# Reshaping a minibinder against a bacterial cupin

We begin with an 86-residue minibinder that lays two helices and their connecting loop across the strands and loops of its target, a bacterial cupin.

The target sequence: MVRFIEQPMVIEAAGNTPKFIEEFIGRVNSETKEVSIARMRSPGGWLEPGQTPEFDEYSVVLKGMLQVKTKKQIFQVHAGQAIIISAGEWVQYSTPSDEGAEYFAICIPAFSRGMVHRDK

The starting design: GKLSKGEKKRIDKLAMRIALRVLQVLLKFGVQPSLKQLLKIWKFAKERFYKATKEDFRKLVKKLFPNASESLIDEAWKEFEKVRNQ

On the first helix, M16, A19 and L20 gather around the target's F20, joined by L35 and L38 from the second. The binder's R17 pairs with target E12, its Q24 hydrogen-bonds to the target backbone at P8 and V10, and its L39 and W42 rest on target P18.

All the structures and interface effects we discuss are computed, not measured. Each step is compared with the best design so far, which we call the reference, and every mutation is in the binder.

## K28T + L38K

With K28T + L38K, predicted affinity falls sharply. Originally, K28 makes a backbone hydrogen bond to target Q7, and L38 lies against target F20. The variant cannot be placed reliably, so we can neither read its contacts nor say which mutation is responsible. The starting design remains the reference.

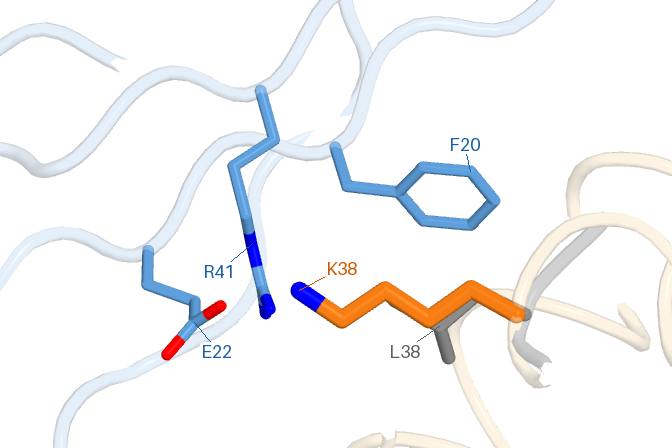
L38K is overlaid on the earlier pose, with the old side chain gray, the new one orange, and target F20, E22 and R41 blue. Here and below, any dashes link polar atoms that lie close in one sampled model; the text goes by what most predictions agree on, which may be fewer bonds.

## L38D

L38D outperforms the reference in silico. Aspartate keeps the leucine's contact with target F20 and adds a salt bridge to target R41, while the binder's L23 and L39 also settle against F20. A negative charge plausibly suits this spot, where an aromatic ring sits beside an arginine. We carry L38D forward.

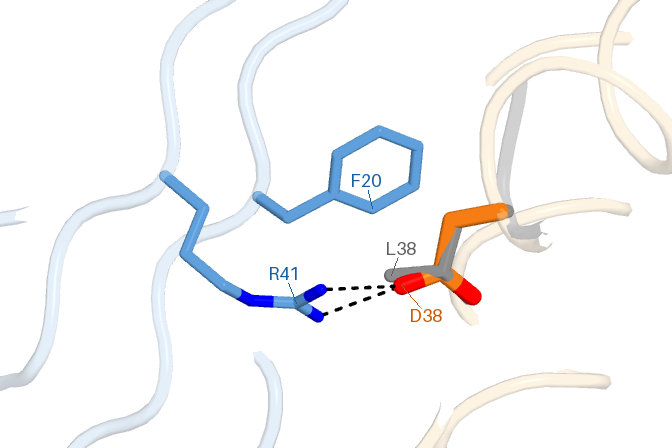
L38D is shown with target F20 and R41.

## M16R + L23H

Predicted affinity rises with M16R + L23H. Where methionine lay against target P18, K19 and F20, arginine rests on T17 and P18 and hydrogen-bonds to the backbone of G15, N16 and T17. Histidine keeps the leucine's contact with target V10 and adds a hydrogen bond to target E22.

Nearby, the binder's Q32 gains bonds to target E22 and R39, although D38 loses its salt bridge. The added polar contacts probably explain the gain, but we cannot divide the credit. Both mutations enter the reference.

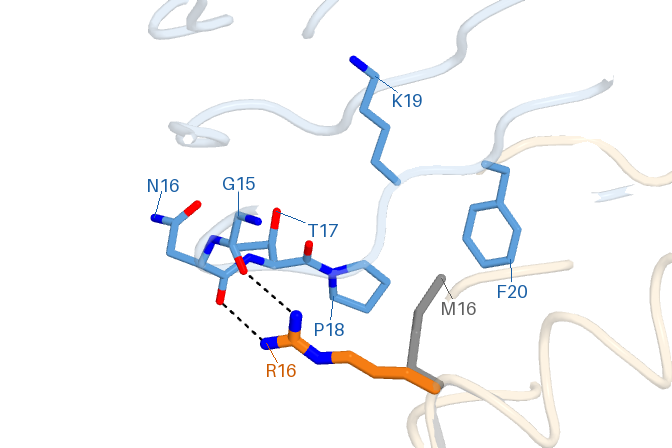
M16R is shown along the target stretch from G15 to F20.

## R16N

R16N is inferior by the score. Asparagine only grazes target P18, and the arginine's backbone bonds are gone. It can donate hydrogen bonds too, but seems too short to reach this loop. We keep R16.

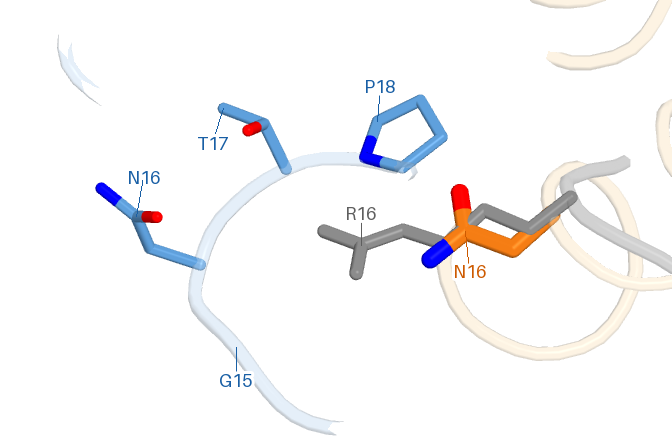
R16N appears beside target G15, N16, T17 and P18.

## L35V

For L35V, predicted affinity is much lower. Leucine touches target F20, R41 and P43, whereas valine misses F20. Other contacts shift too: the binder's R16 replaces R17 as the partner of target E12, and P33 loses its backbone bond to target R41. Leucine's reach may help seat the whole interface, and it stays.

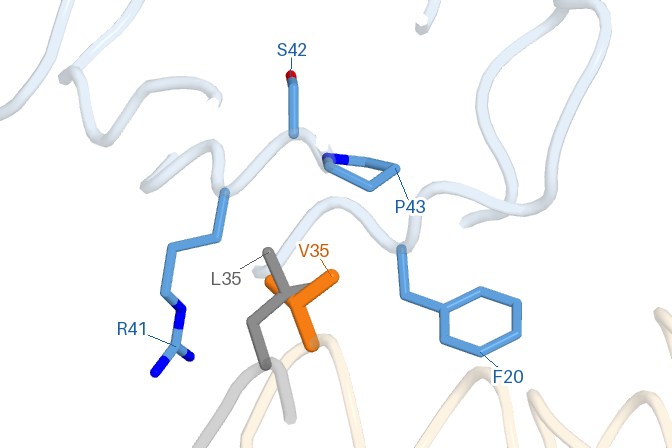
L35V is drawn with target F20, R41, S42 and P43.

## A19L

A19L is computed to be strongly unfavorable. Alanine touches target F20, and leucine reaches P18 as well. However, the binder's R17 loses its salt bridge to target E12, and L39 comes away from target P18. The extra bulk probably displaces its neighbors, so we retain alanine.

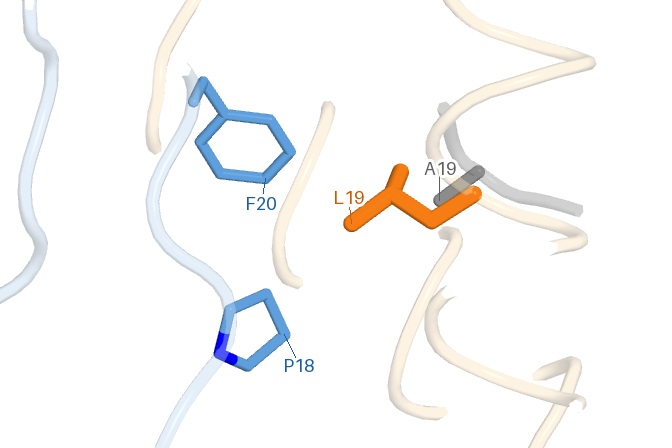
A19L is shown with target P18 and F20.

## A19Y

A19Y underperforms in silico by a wide margin. Tyrosine keeps the contact with target F20, adds P18 and hydrogen-bonds to the backbone of target K19, yet the binder's R17 again loses its salt bridge. Both larger residues gain local contacts at a cost elsewhere, suggesting room for only a small side chain. The reference stands.

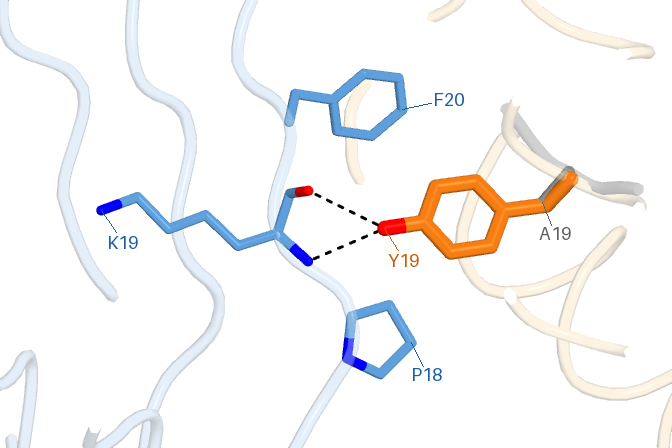
A19Y appears with target P18, K19 and F20.

## R16T + H23S

Predicted affinity falls steeply with R16T + H23S. Threonine gives up the bonds to the target loop and merely brushes E12 and P18. Serine loses the bond to target E22 and makes only glancing contacts. The binder's D38 regains its salt bridge, but this apparently cannot offset the shortening of both side chains. We keep neither.

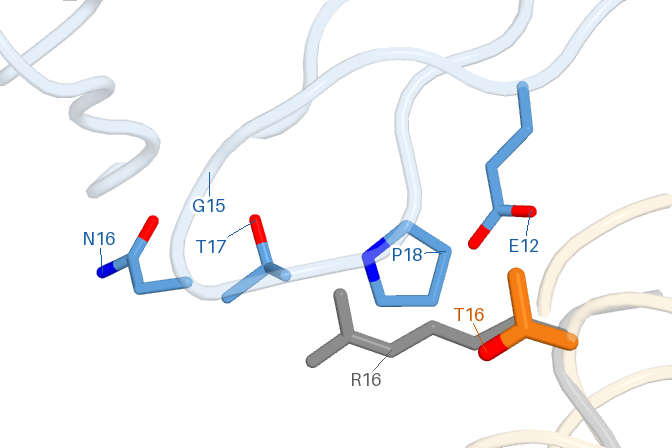
R16T is shown with target E12 and the loop from G15 to P18.

## R17I + L20I

R17I + L20I leaves predicted affinity about the same. Position 17 gives up its salt bridge to target E12, while isoleucine at 20 touches target V10 and E12 just as leucine does. Unless the mutations offset each other, that bridge is dispensable, so its loss alone is unlikely to explain the results at position 19. The reference is unchanged.

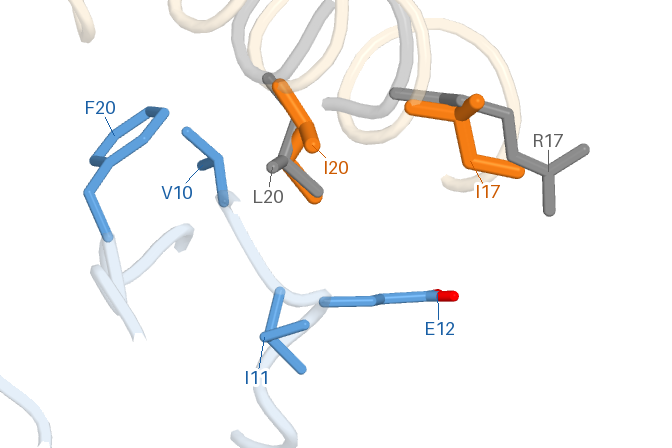
R17I + L20I is drawn with target V10, I11, E12 and F20.

## D38H

D38H is far inferior by the score. Both residues touch target F20, but with histidine the binder's R16 loses its bonds to the target backbone at G15, N16 and T17. Notice that D38 has no salt bridge to lose in this reference. The larger ring may shift the binder, or the negative charge may matter at a distance. D38 stays.

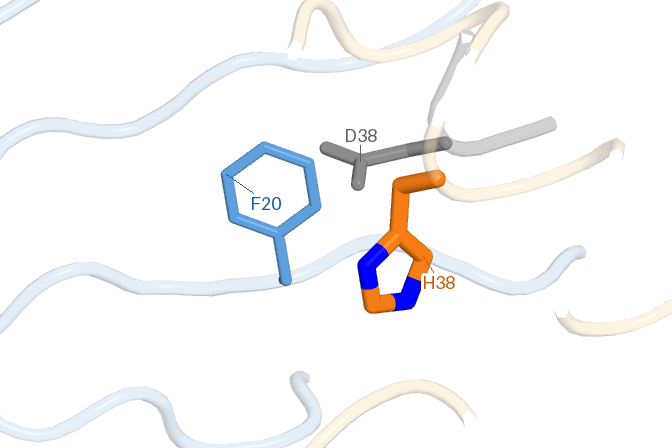
D38H is shown against target F20.

## Q24V + L35R

With Q24V + L35R, predicted affinity is far lower. Valine loses the glutamine's bonds to the target backbone at P8 and V10, though it makes a backbone bond to Q7. Arginine leaves target F20 and R41 and bonds to T17 and the backbone of P18. As with L35V, losing the F20 contact may matter, but either mutation could be responsible. Neither is retained.

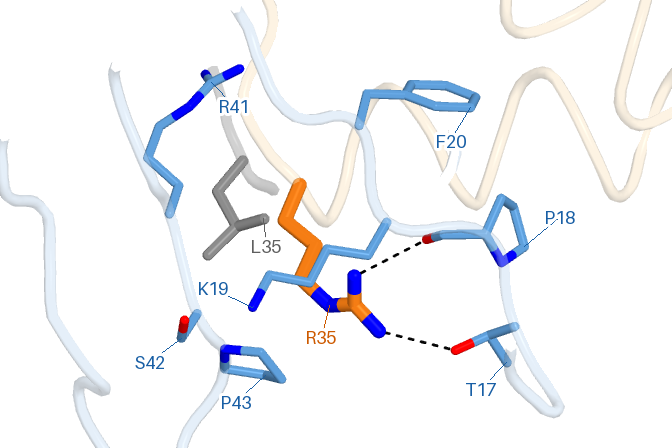
L35R appears among target residues including T17, P18, F20, R41 and P43.

## H23F

H23F underperforms heavily in silico. Phenylalanine lies against target V10, F20 and E22, but cannot make the histidine's hydrogen bond to E22. The binder's Q32 also loses its bond to target R39, while D38 recovers its salt bridge. A ring alone seems insufficient here, and we keep histidine.

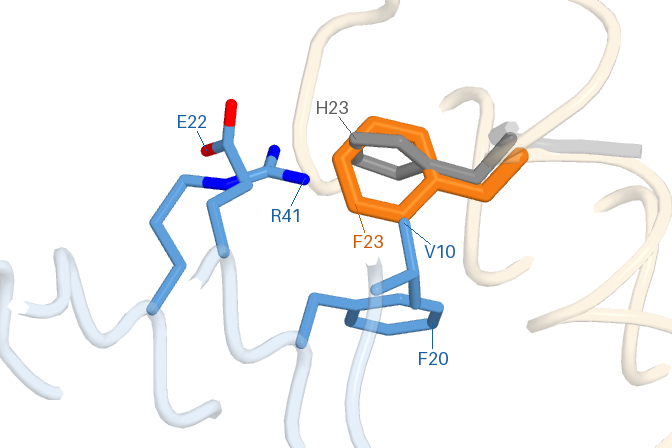
H23F is shown with target V10, F20, E22 and R41.

## K28M

K28M is computed to be roughly neutral. The hydrogen bond to target Q7 comes from the binder's backbone and survives the swap, which suggests the lysine side chain contributes little. The reference keeps K28.

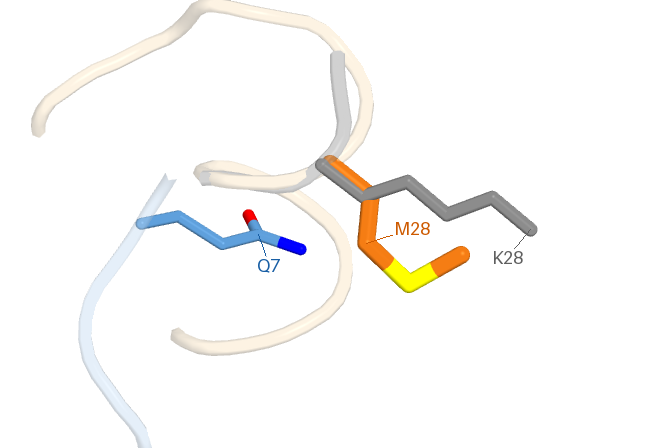
K28M is drawn beside target Q7.

## H23D

Predicted affinity falls a long way with H23D. Aspartate still touches target V10 and gains a salt bridge to target R41, but it puts a negative charge beside target E22, where histidine offered a hydrogen bond. The binder's Q32 again loses target R39. Repulsion and lost bonds probably outweigh the new pairing, so H23 remains.

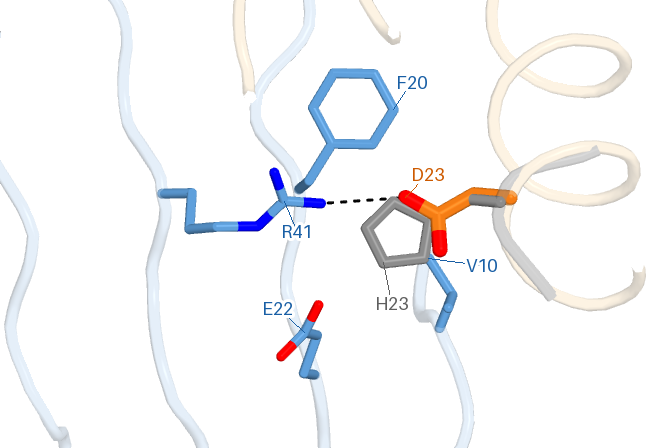
H23D appears with target V10, F20, E22 and R41.

## Q32M

Q32M is computed to be unfavorable. From the binder's loop, glutamine hydrogen-bonds to both E22 and R39 of the target, and methionine only skims them. An amide can donate to an acid and accept from an arginine, which likely explains the preference. We retain Q32.

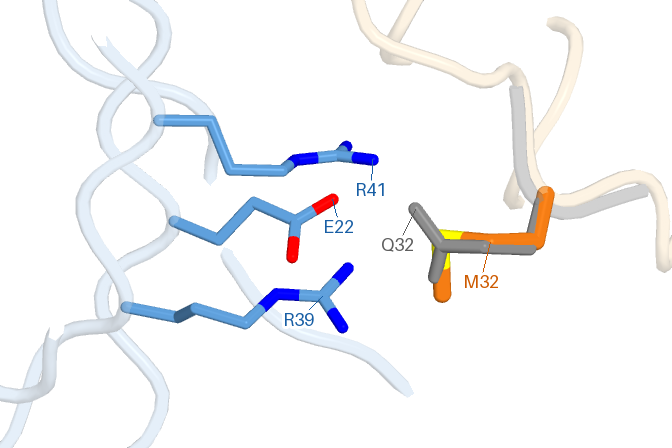
Q32M is shown with target E22, R39 and R41.

## L20G + W42Y

L20G + W42Y is superior by the score. Glycine gives up the leucine's close contact with target V10 and E12, while tyrosine rests on target P18 as tryptophan did. The binder's R17 now lies against target E12, and its H23 against target E22. Removing bulk may let these neighbors settle closer, but the contacts do not clearly explain the gain, and neither mutation is tested alone. Both are carried forward.

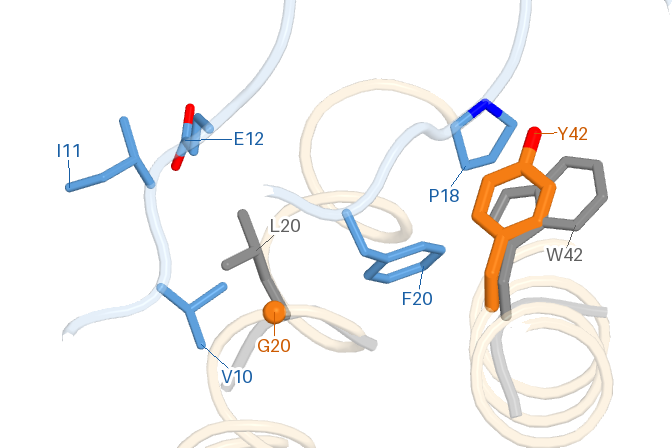
L20G + W42Y is drawn with target V10, I11, E12, P18 and F20.

## M16R + L20G + L23H + L38D + W42Y

This combination is the best design overall, with a confidently modelled interface and a predicted affinity far higher than at the start.

Its sequence: GKLSKGEKKRIDKLARRIAGRVHQVLLKFGVQPSLKQDLKIYKFAKERFYKATKEDFRKLVKKLFPNASESLIDEAWKEFEKVRNQ

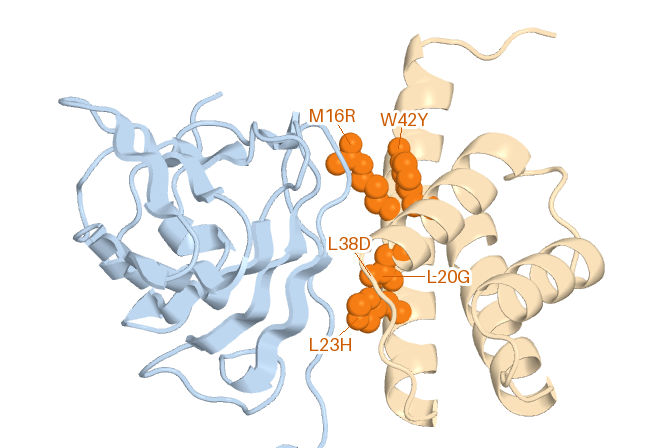
The final complex shows the target in pale blue and the binder in pale orange, with side chains changed from the start as orange spheres.

So what does this target want? The predictions favor a snug fit around its F20 and P18. On the binder, that means a small A19, leucines at 35 and 39, and an aromatic residue at 42, with aspartate preferred at 38, near target R41.

Around that center, they favor polar side chains with the reach to make hydrogen bonds: R16 to the target backbone from G15 to T17, H23 to target E22, and Q32 to target E22 and R39. The binder's Q24, bonded to the target backbone at P8 and V10, probably belongs here too, though it is never changed alone. Binder positions 17, 20 and 28 appear more forgiving.

The predictions argue against shortening 16, enlarging 19, pulling 35 away from target F20, placing histidine or probably lysine at 38, and giving up the hydrogen bonds from 23 and 32 to target E22.